A histidine, its ring suited to both packing and hydrogen bonding, marks the binding site on this target, an ECF-family RNA polymerase sigma-70 factor from Prevotellaceae. All structures and binding effects described here were computed, and none was measured.

Target sequence: MINHQFITNYYITHRDELLTYVSTRLGGRAEAEDVVQNVFLRLLTSTKLITETTLPALAYTTARHMICDFYRRRIYANDYEHYIREVCSEELSADSVYSIREITEQLERGLARLPENCREVYRLHIYDGMKVSEISDFLGENYKSVEYRLGTARKAMRQYLRAI

Starting design, an 88-residue minibinder: MSEKNRKVLIKLAEINLDYIDLRATDKPIPEKEIKKVVKKMVKALKKAGLDPKEMGVDEEEMIELLKEGNLDKVILRIFMVMLKIANQ

Computed backbone of the complex, before any changes:
């Protein structure tokens, strides 16, 4: 209960600063409001200890990862046509899109075979670009446990990709 | 898409994951490991009967791109290689 009050006060006080940070990194897209709201919700629902001294860093780290997820999911989750057009100025054929989608779906099938705790860690690593230390901080999990789960997921994914 | 090209695309996806995994810690990535990733890409293309340079894989350019460490640029470059293969 106590955590909710100072997190709420932080949001009220710093919402506009966070919105500016997110908005500039999303190119002014309307999703910036949603990202800011989701940062706040994530902080309120966290099962880990958040202090007044760690809260600002955690809020911006969370925002940064949601921004990264927004762009990375467009590449991997088969919504990459907009991203490619913006970056490469190249039109993609429908046949090329479907061929790449098959590979992406195989990757997702491999991820679905992982135990949930390993899958969670590996998704943060490959889709959000997070290092072990960042995942450890984000999930509030022990560094060695995260490192182990990442290694386990990596081995299983490599085995899966080699078998298909 | 041909089964040969499908296997190359799957192999390139594996190699991309290998690169991402090299960045799992805060330690700098040794140049030796970067060169291994690039050589894996070249080898996979050659095994499929593809010319790496025609596919956009110049060994020196790829080494420099990977040394920069910008994950988004590396993923995009590998994705563009995969698109070229898929269009063949």
């Amino acid at each position: 209960m106590i955590n909710h009050q100072f997190i709420t006060n932080y949001y009220i006080t710093h919402r506009d600063e966070l919105l500016t940070y997110v908005s500039t990194r999303l190119g002014g897209r309307a999703e910036a409001e949603d990202v800011v709201q989701n940062v706040f919700l994530r902080l309120l629902t966290s099962t880990k200890l958040i202090t007044e001294t760690t809260l600002p860093a955690l809020a911006y780290t969370t925002a940064r990862h949601m921004i990264c997820d927004f762009y990375r999911r467009r590449i991997y989750a088969n919504d990459y046509e907009h991203y490619i057009r913006e970056v490469c100025s190249e039109e993609l054929s429908a046949d090329s899109v479907y061929s790449i989608r098959e590979i992406t779906e195989q990757l997702e099938r491999g991820l679905a075979r992982l135990p949930e705790n390993c899958r969670e860690v590996y998704r943060l690593h490959i889709y959000d670009g997070m290092k072990v230390s960042e995942i450890s901080d984000f999930l509030g999990e022990n560094y060695k446990s995260v490192e182990y789960r990442l290694g386990t997921a990596r081995k299983a994914m490599r085995q899966y990709l080699r078998a298909i | 898409m041909s089964e040969k090209n499908r296997k190359v695309l799957i192999k390139l996806a594996e190699i991309n994951l290998d690169y991402i995994d090299l960045r799992a810690t805060d330690k700098p990535i040794p140049e030796k490991e970067i060169k291994k990733v690039v050589k894996k890409m070249v080898k996979a293309l050659k095994k499929a009967g593809l010319d790496p340079k025609e596919m956009g894989v110049d060994e020196e350019e790829m080494i420099e791109l990977l040394k920069e460490g910008n994950l988004d640029k590396v993923i995009l470059r590998i994705f563009m290689v995969m698109l070229k293969i898929a269009n063949q």

The binder's helix 1 ran past the target's Ile103, that histidine (His125) and several arginines, while helix 4 lay against the target's Tyr80, Tyr83 and Ile100. Each step made one substitution in the running best.

The first step, A13N, replaced a helix 1 alanine that grazed the target's Ile103. Predicted binding was reduced. Asparagine made no closer contact, and the binder's Ile10 lost the target's Leu161. A polar amide probably suited this hydrophobic neighbourhood poorly.

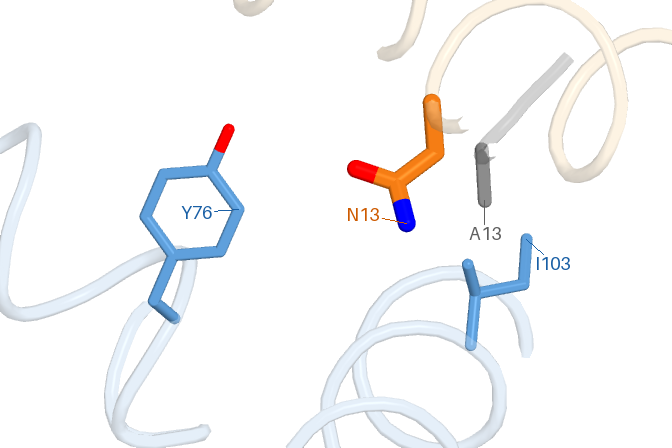
A13N near the target's Tyr76 and Ile103, with the old side chain gray, the new one orange and target residues blue. Here and below, any dashes link polar atoms that lie close in one sampled model; the text goes by what most predictions agree on, which may be fewer bonds.

Farther along helix 1, I20L changed a residue that packed on the target's His125 and Ile126 and hydrogen-bonded to His125 through its backbone. Predicted binding improved, and this became the running best. Leucine kept the same contacts, while the salt bridge to the target's Arg158 passed from the binder's Glu14 to Asp21. Leucine's greater helix propensity may have helped.

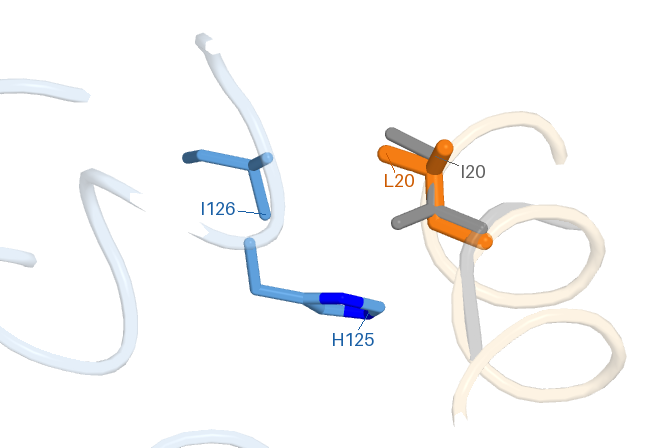
I20L beside the target's His125 and Ile126.

L76Y altered a helix 4 leucine that, in the model of the new running best, rested on the target's Tyr60. The variant was a poorer predicted binder. Tyrosine lay against the target's Tyr71 instead, and the binder's Phe79 lost the target's Ile100, suggesting that the larger ring disturbed the helix's fit.

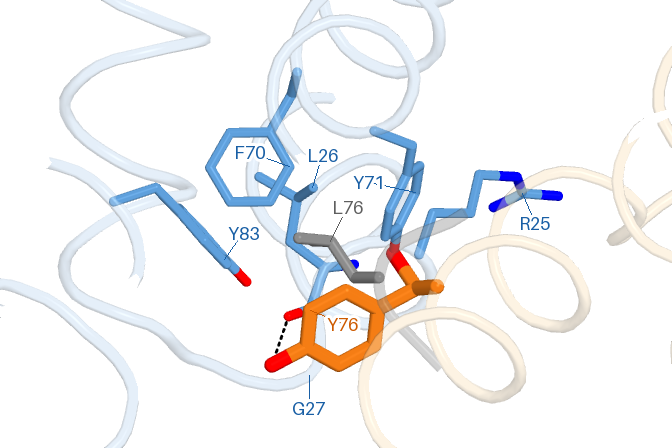
L76Y with target residues including Phe70, Tyr71 and Tyr83.

Near the end of helix 4, N87K removed an asparagine hydrogen-bonded to the target's Ser96. Predicted binding was essentially unchanged, and asparagine stayed. Lysine only brushed the target's Glu90 and Ser96, so the bond apparently mattered little.

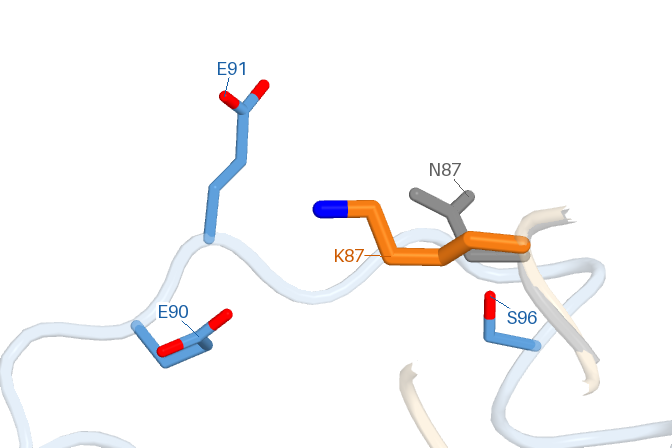
N87K near the target's Glu90, Glu91 and Ser96.

I10T changed a helix 1 isoleucine nestled against the target's Ile103, Leu161 and Ile164. This reduced predicted binding. Threonine scarcely reached the first two, and, being smaller and more polar, probably left the hydrophobic patch underfilled.

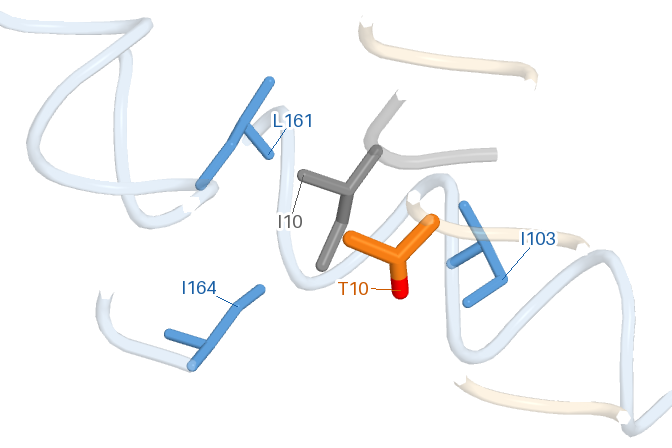
I10T facing the target's Ile103, Leu161 and Ile164.

In helix 4, D72T replaced an aspartate lying near the like charge of the target's Glu17. Predicted binding stayed about level, and the substitution was not kept. Threonine packed on the target's Tyr71, but neither this nor removing the charge brought an evident benefit.

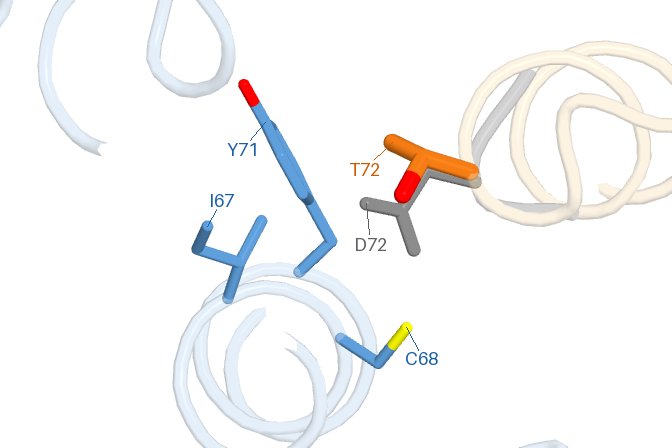
D72T near the target's Ile67, Cys68 and Tyr71.

I10E returned to the isoleucine that covered the target's Ile103, Leu161 and Ile164. The result was a far poorer predicted binder, for which no reliable complex could be modelled. Burying a carboxylate there was presumably costlier still than introducing threonine's hydroxyl.

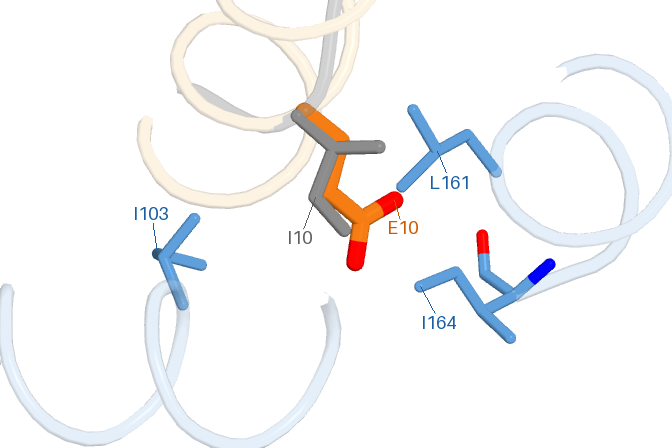
I10E with the target's Ile103, Leu161 and Ile164.

Next door, L9P replaced a leucine packed on the target's Ile103. Predicted binding was greatly reduced. Proline retained that contact, but the binder shifted and its Ile10 came off the target's Leu161. Lacking a backbone amide hydrogen, proline likely distorted helix 1.

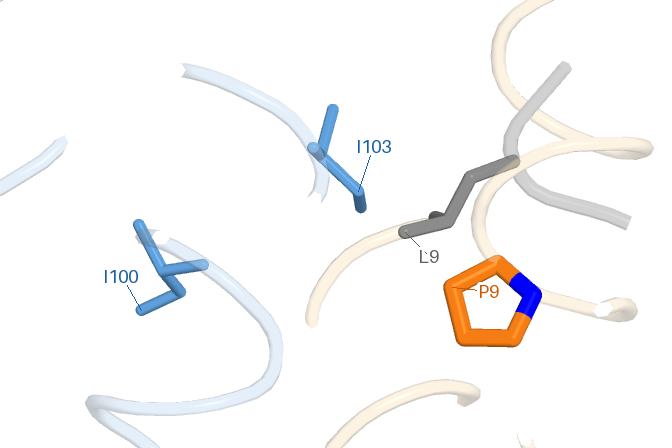
L9P beside the target's Ile100 and Ile103.

D18W exchanged a helix 1 aspartate, salt-bridged to the target's Arg158, for tryptophan. Predicted binding was sharply reduced, and the binder found no dependable placement. The lost charge pair, the ring's bulk or both could have been responsible.

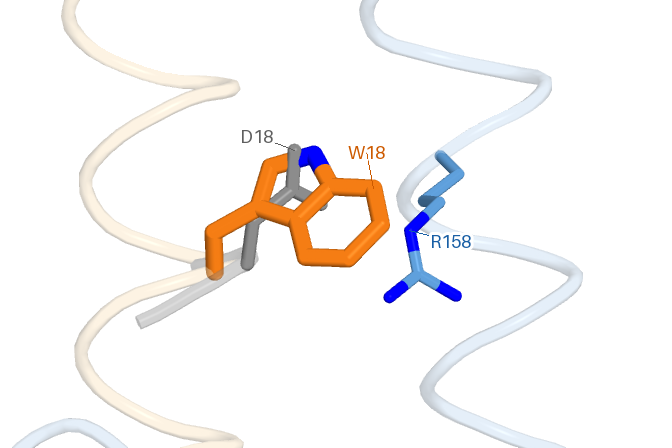
D18W with the target's Arg158.

K73E reversed the charge of a helix 4 lysine that had no consistent target contact. The variant was a poorer predicted binder. Glutamate had no steady partner either, yet the binder moved, parting its Asp21 from the target's Arg158 and its Leu83 from the target's Leu92. Local contacts did not explain the movement.

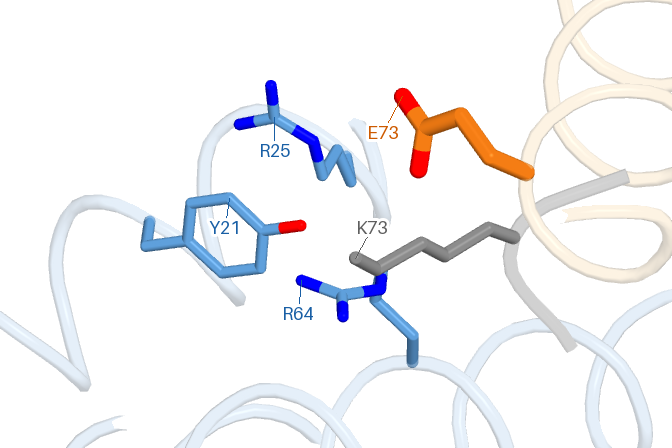
K73E with the target's Tyr21, Arg25 and Arg64.

N87R again replaced the asparagine bonded to the target's Ser96. Predicted binding hardly changed, and the running best stood. Arginine skimmed the target's Glu90, Glu91 and Ser96 but, like lysine, formed no salt bridge, perhaps because this edge was too exposed.

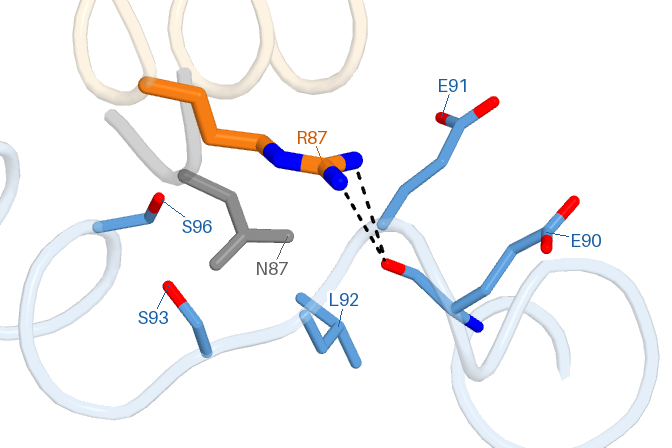
N87R near the target's Glu90, Glu91 and Ser96.

In the loop after helix 1, D26N neutralized an aspartate in light contact with the target's Lys131 and Ser133. A reduction in predicted binding followed. Asparagine touched both just as lightly, which pointed to lost attraction to the lysine as the likely cause.

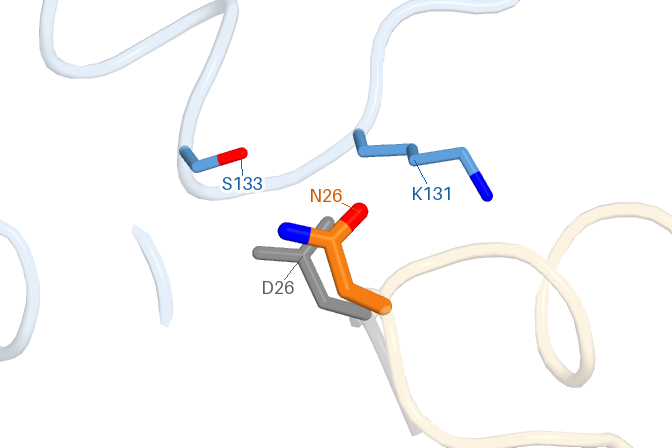
D26N beside the target's Lys131 and Ser133.

E14P replaced a glutamate in the middle of helix 1 that packed against the target's Arg162 and formed a salt bridge with it. Predicted binding was heavily reduced. No credible complex emerged, probably because proline broke the helix.

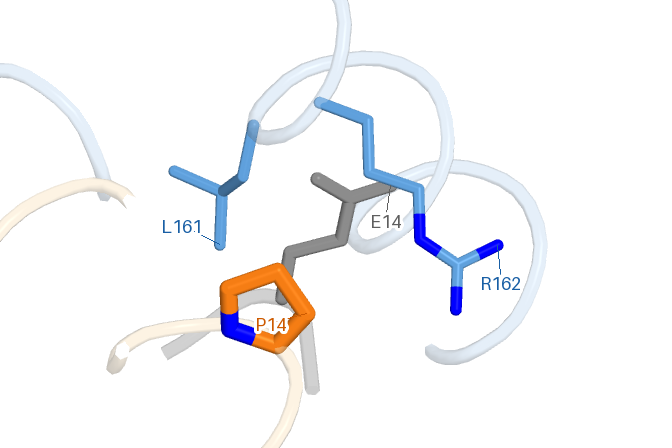
E14P with the target's Leu161 and Arg162.

I75R changed a helix 4 isoleucine that only just reached the target's Ile126. The variant was a better predicted binder and became the running best, carrying I20L with it. Arginine hydrogen-bonded to the backbone of the target's Ile126 and Tyr127 and packed on Tyr127. The binder shifted, bringing its Leu76 and Met80 onto the target's Tyr83 and adding a backbone hydrogen bond between its Thr25 and the target's Lys131. These gains apparently outweighed the nearby positive charge of the target's Arg72.

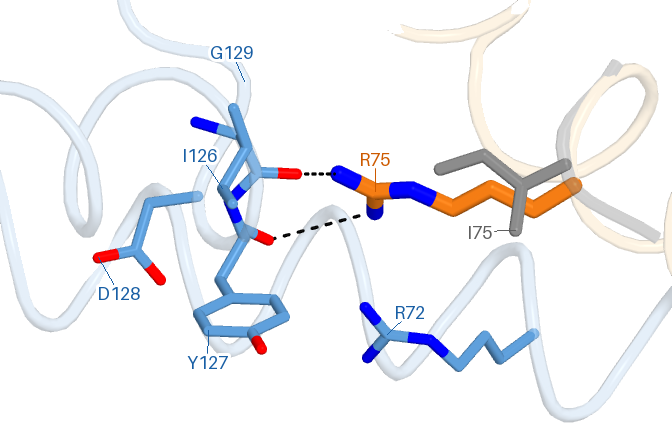
I75R with the target's Arg72, Ile126 and Tyr127.

M55Y altered a loop methionine with no lasting target contact. It left predicted binding much the same and was set aside. Tyrosine also stayed clear of the target, which probably explained the indifference, although the binder's Thr25 lost its new bond.

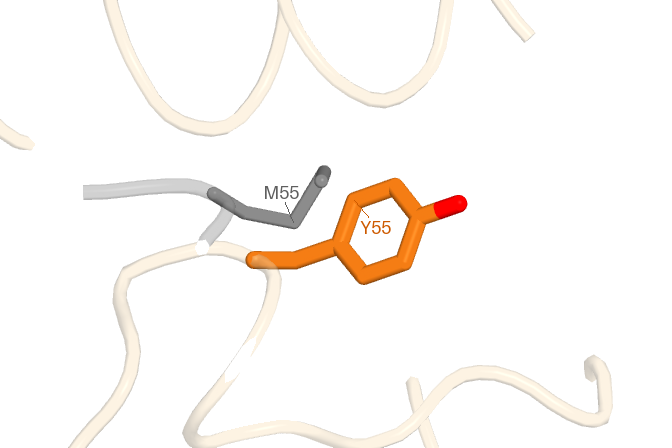
M55Y, with no target residue close enough to be drawn.

E14M revisited the glutamate, now packed on the target's Arg158 and Arg162 and salt-bridged to the latter. Predicted binding was about the same, so glutamate remained. Methionine packed on the target's Leu161 and Arg162, perhaps offsetting the lost charge pair. This tolerance suggested that proline's effect had come mainly through the backbone.

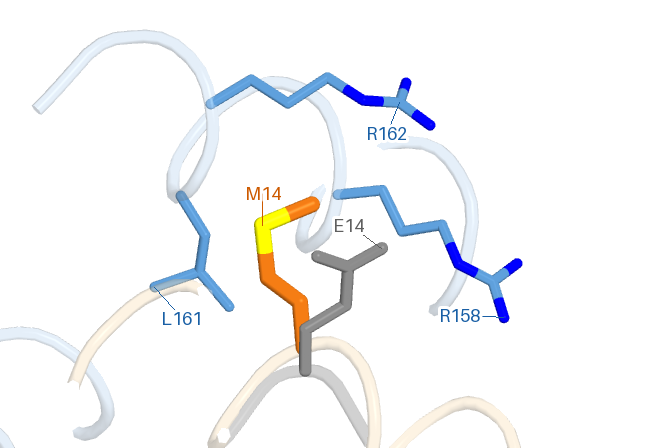
E14M among the target's Arg158, Leu161 and Arg162.

D26M replaced the loop aspartate, by now hydrogen-bonded to the target's Ser133. Predicted binding was severely reduced, with no trustworthy model of the complex. Asparagine had given up the charge, whereas methionine gave up the short polar group as well, plausibly explaining the larger loss.

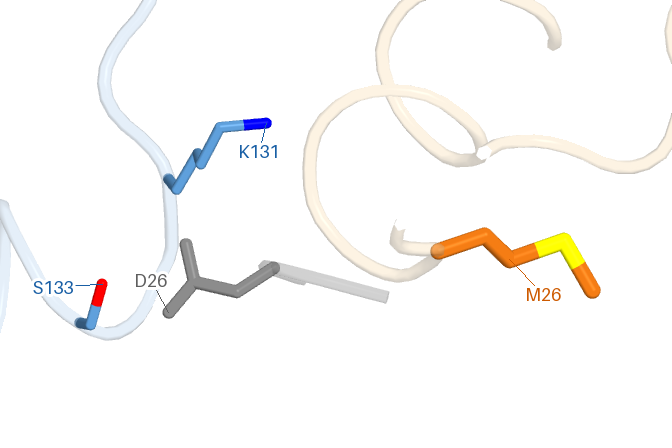
D26M with the target's Lys131 and Ser133.

At the end of helix 1, A24Y enlarged an alanine whose backbone hydrogen-bonded to that of the target's Val132. This gave a much poorer predicted binder. Tyrosine kept the bond and packed on the target's His125, Val132 and Leu150, but the binder's Leu20 lost its packing on His125, its Thr25 lost the target's Lys131 and its Leu76 left the target's Tyr83. The ring seemed to win its contacts by crowding out existing ones.

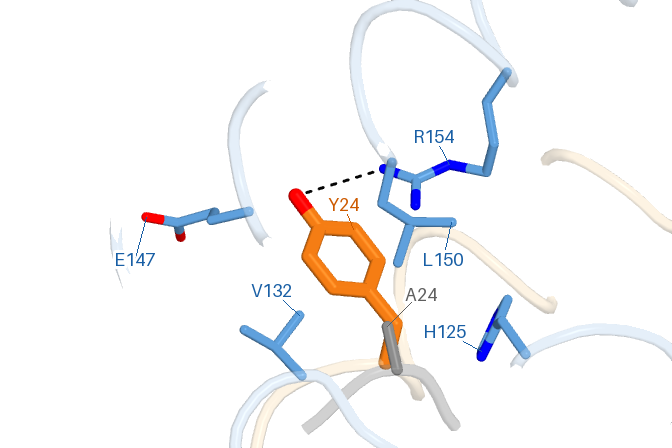
A24Y among target residues including His125, Val132 and Leu150.

The best design overall carried I20L and I75R. It had a confidently modelled interface and was a far better predicted binder than the starting design.

Final sequence: MSEKNRKVLIKLAEINLDYLDLRATDKPIPEKEIKKVVKKMVKALKKAGLDPKEMGVDEEEMIELLKEGNLDKVRLRIFMVMLKIANQ

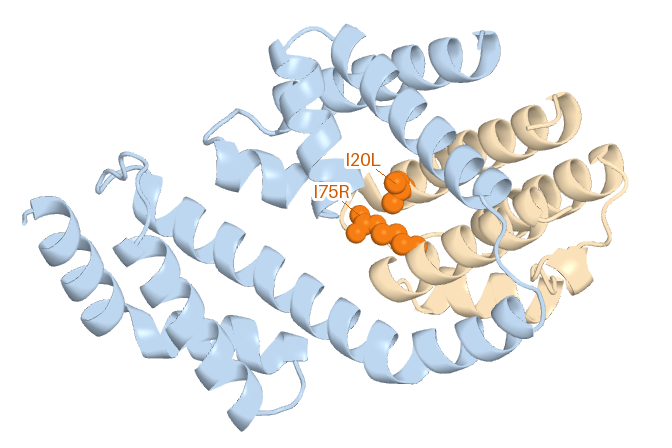
The final complex, with the target pale blue, the binder pale orange and the side chains that differ from the start as orange spheres.

The predictions favored an unbroken helix 1, with hydrophobic side chains at binder positions 9 and 10 covering the target's Ile103, Leu161 and Ile164, and leucine at 20 on the target's His125 and Ile126. They preferred alanine at 13 and 24, and aspartate at 18 and 26, facing the target's Arg158 and its Lys131 and Ser133 respectively. On helix 4 they favored arginine at 75, reaching the backbone of the target's Ile126 and Tyr127, along with lysine at 73 and leucine at 76. The binder's Phe79, Met80, Met82 and Leu83 supplied further hydrophobic packing but were never varied.

Binder positions 55, 72 and 87 tolerated the substitutions tried, and 14 accepted methionine. The predictions argued against proline within helix 1, polar groups at 10 and 13, bulky rings at 18, 24 and 76, glutamate at 73, and removal of the carboxylate at 26.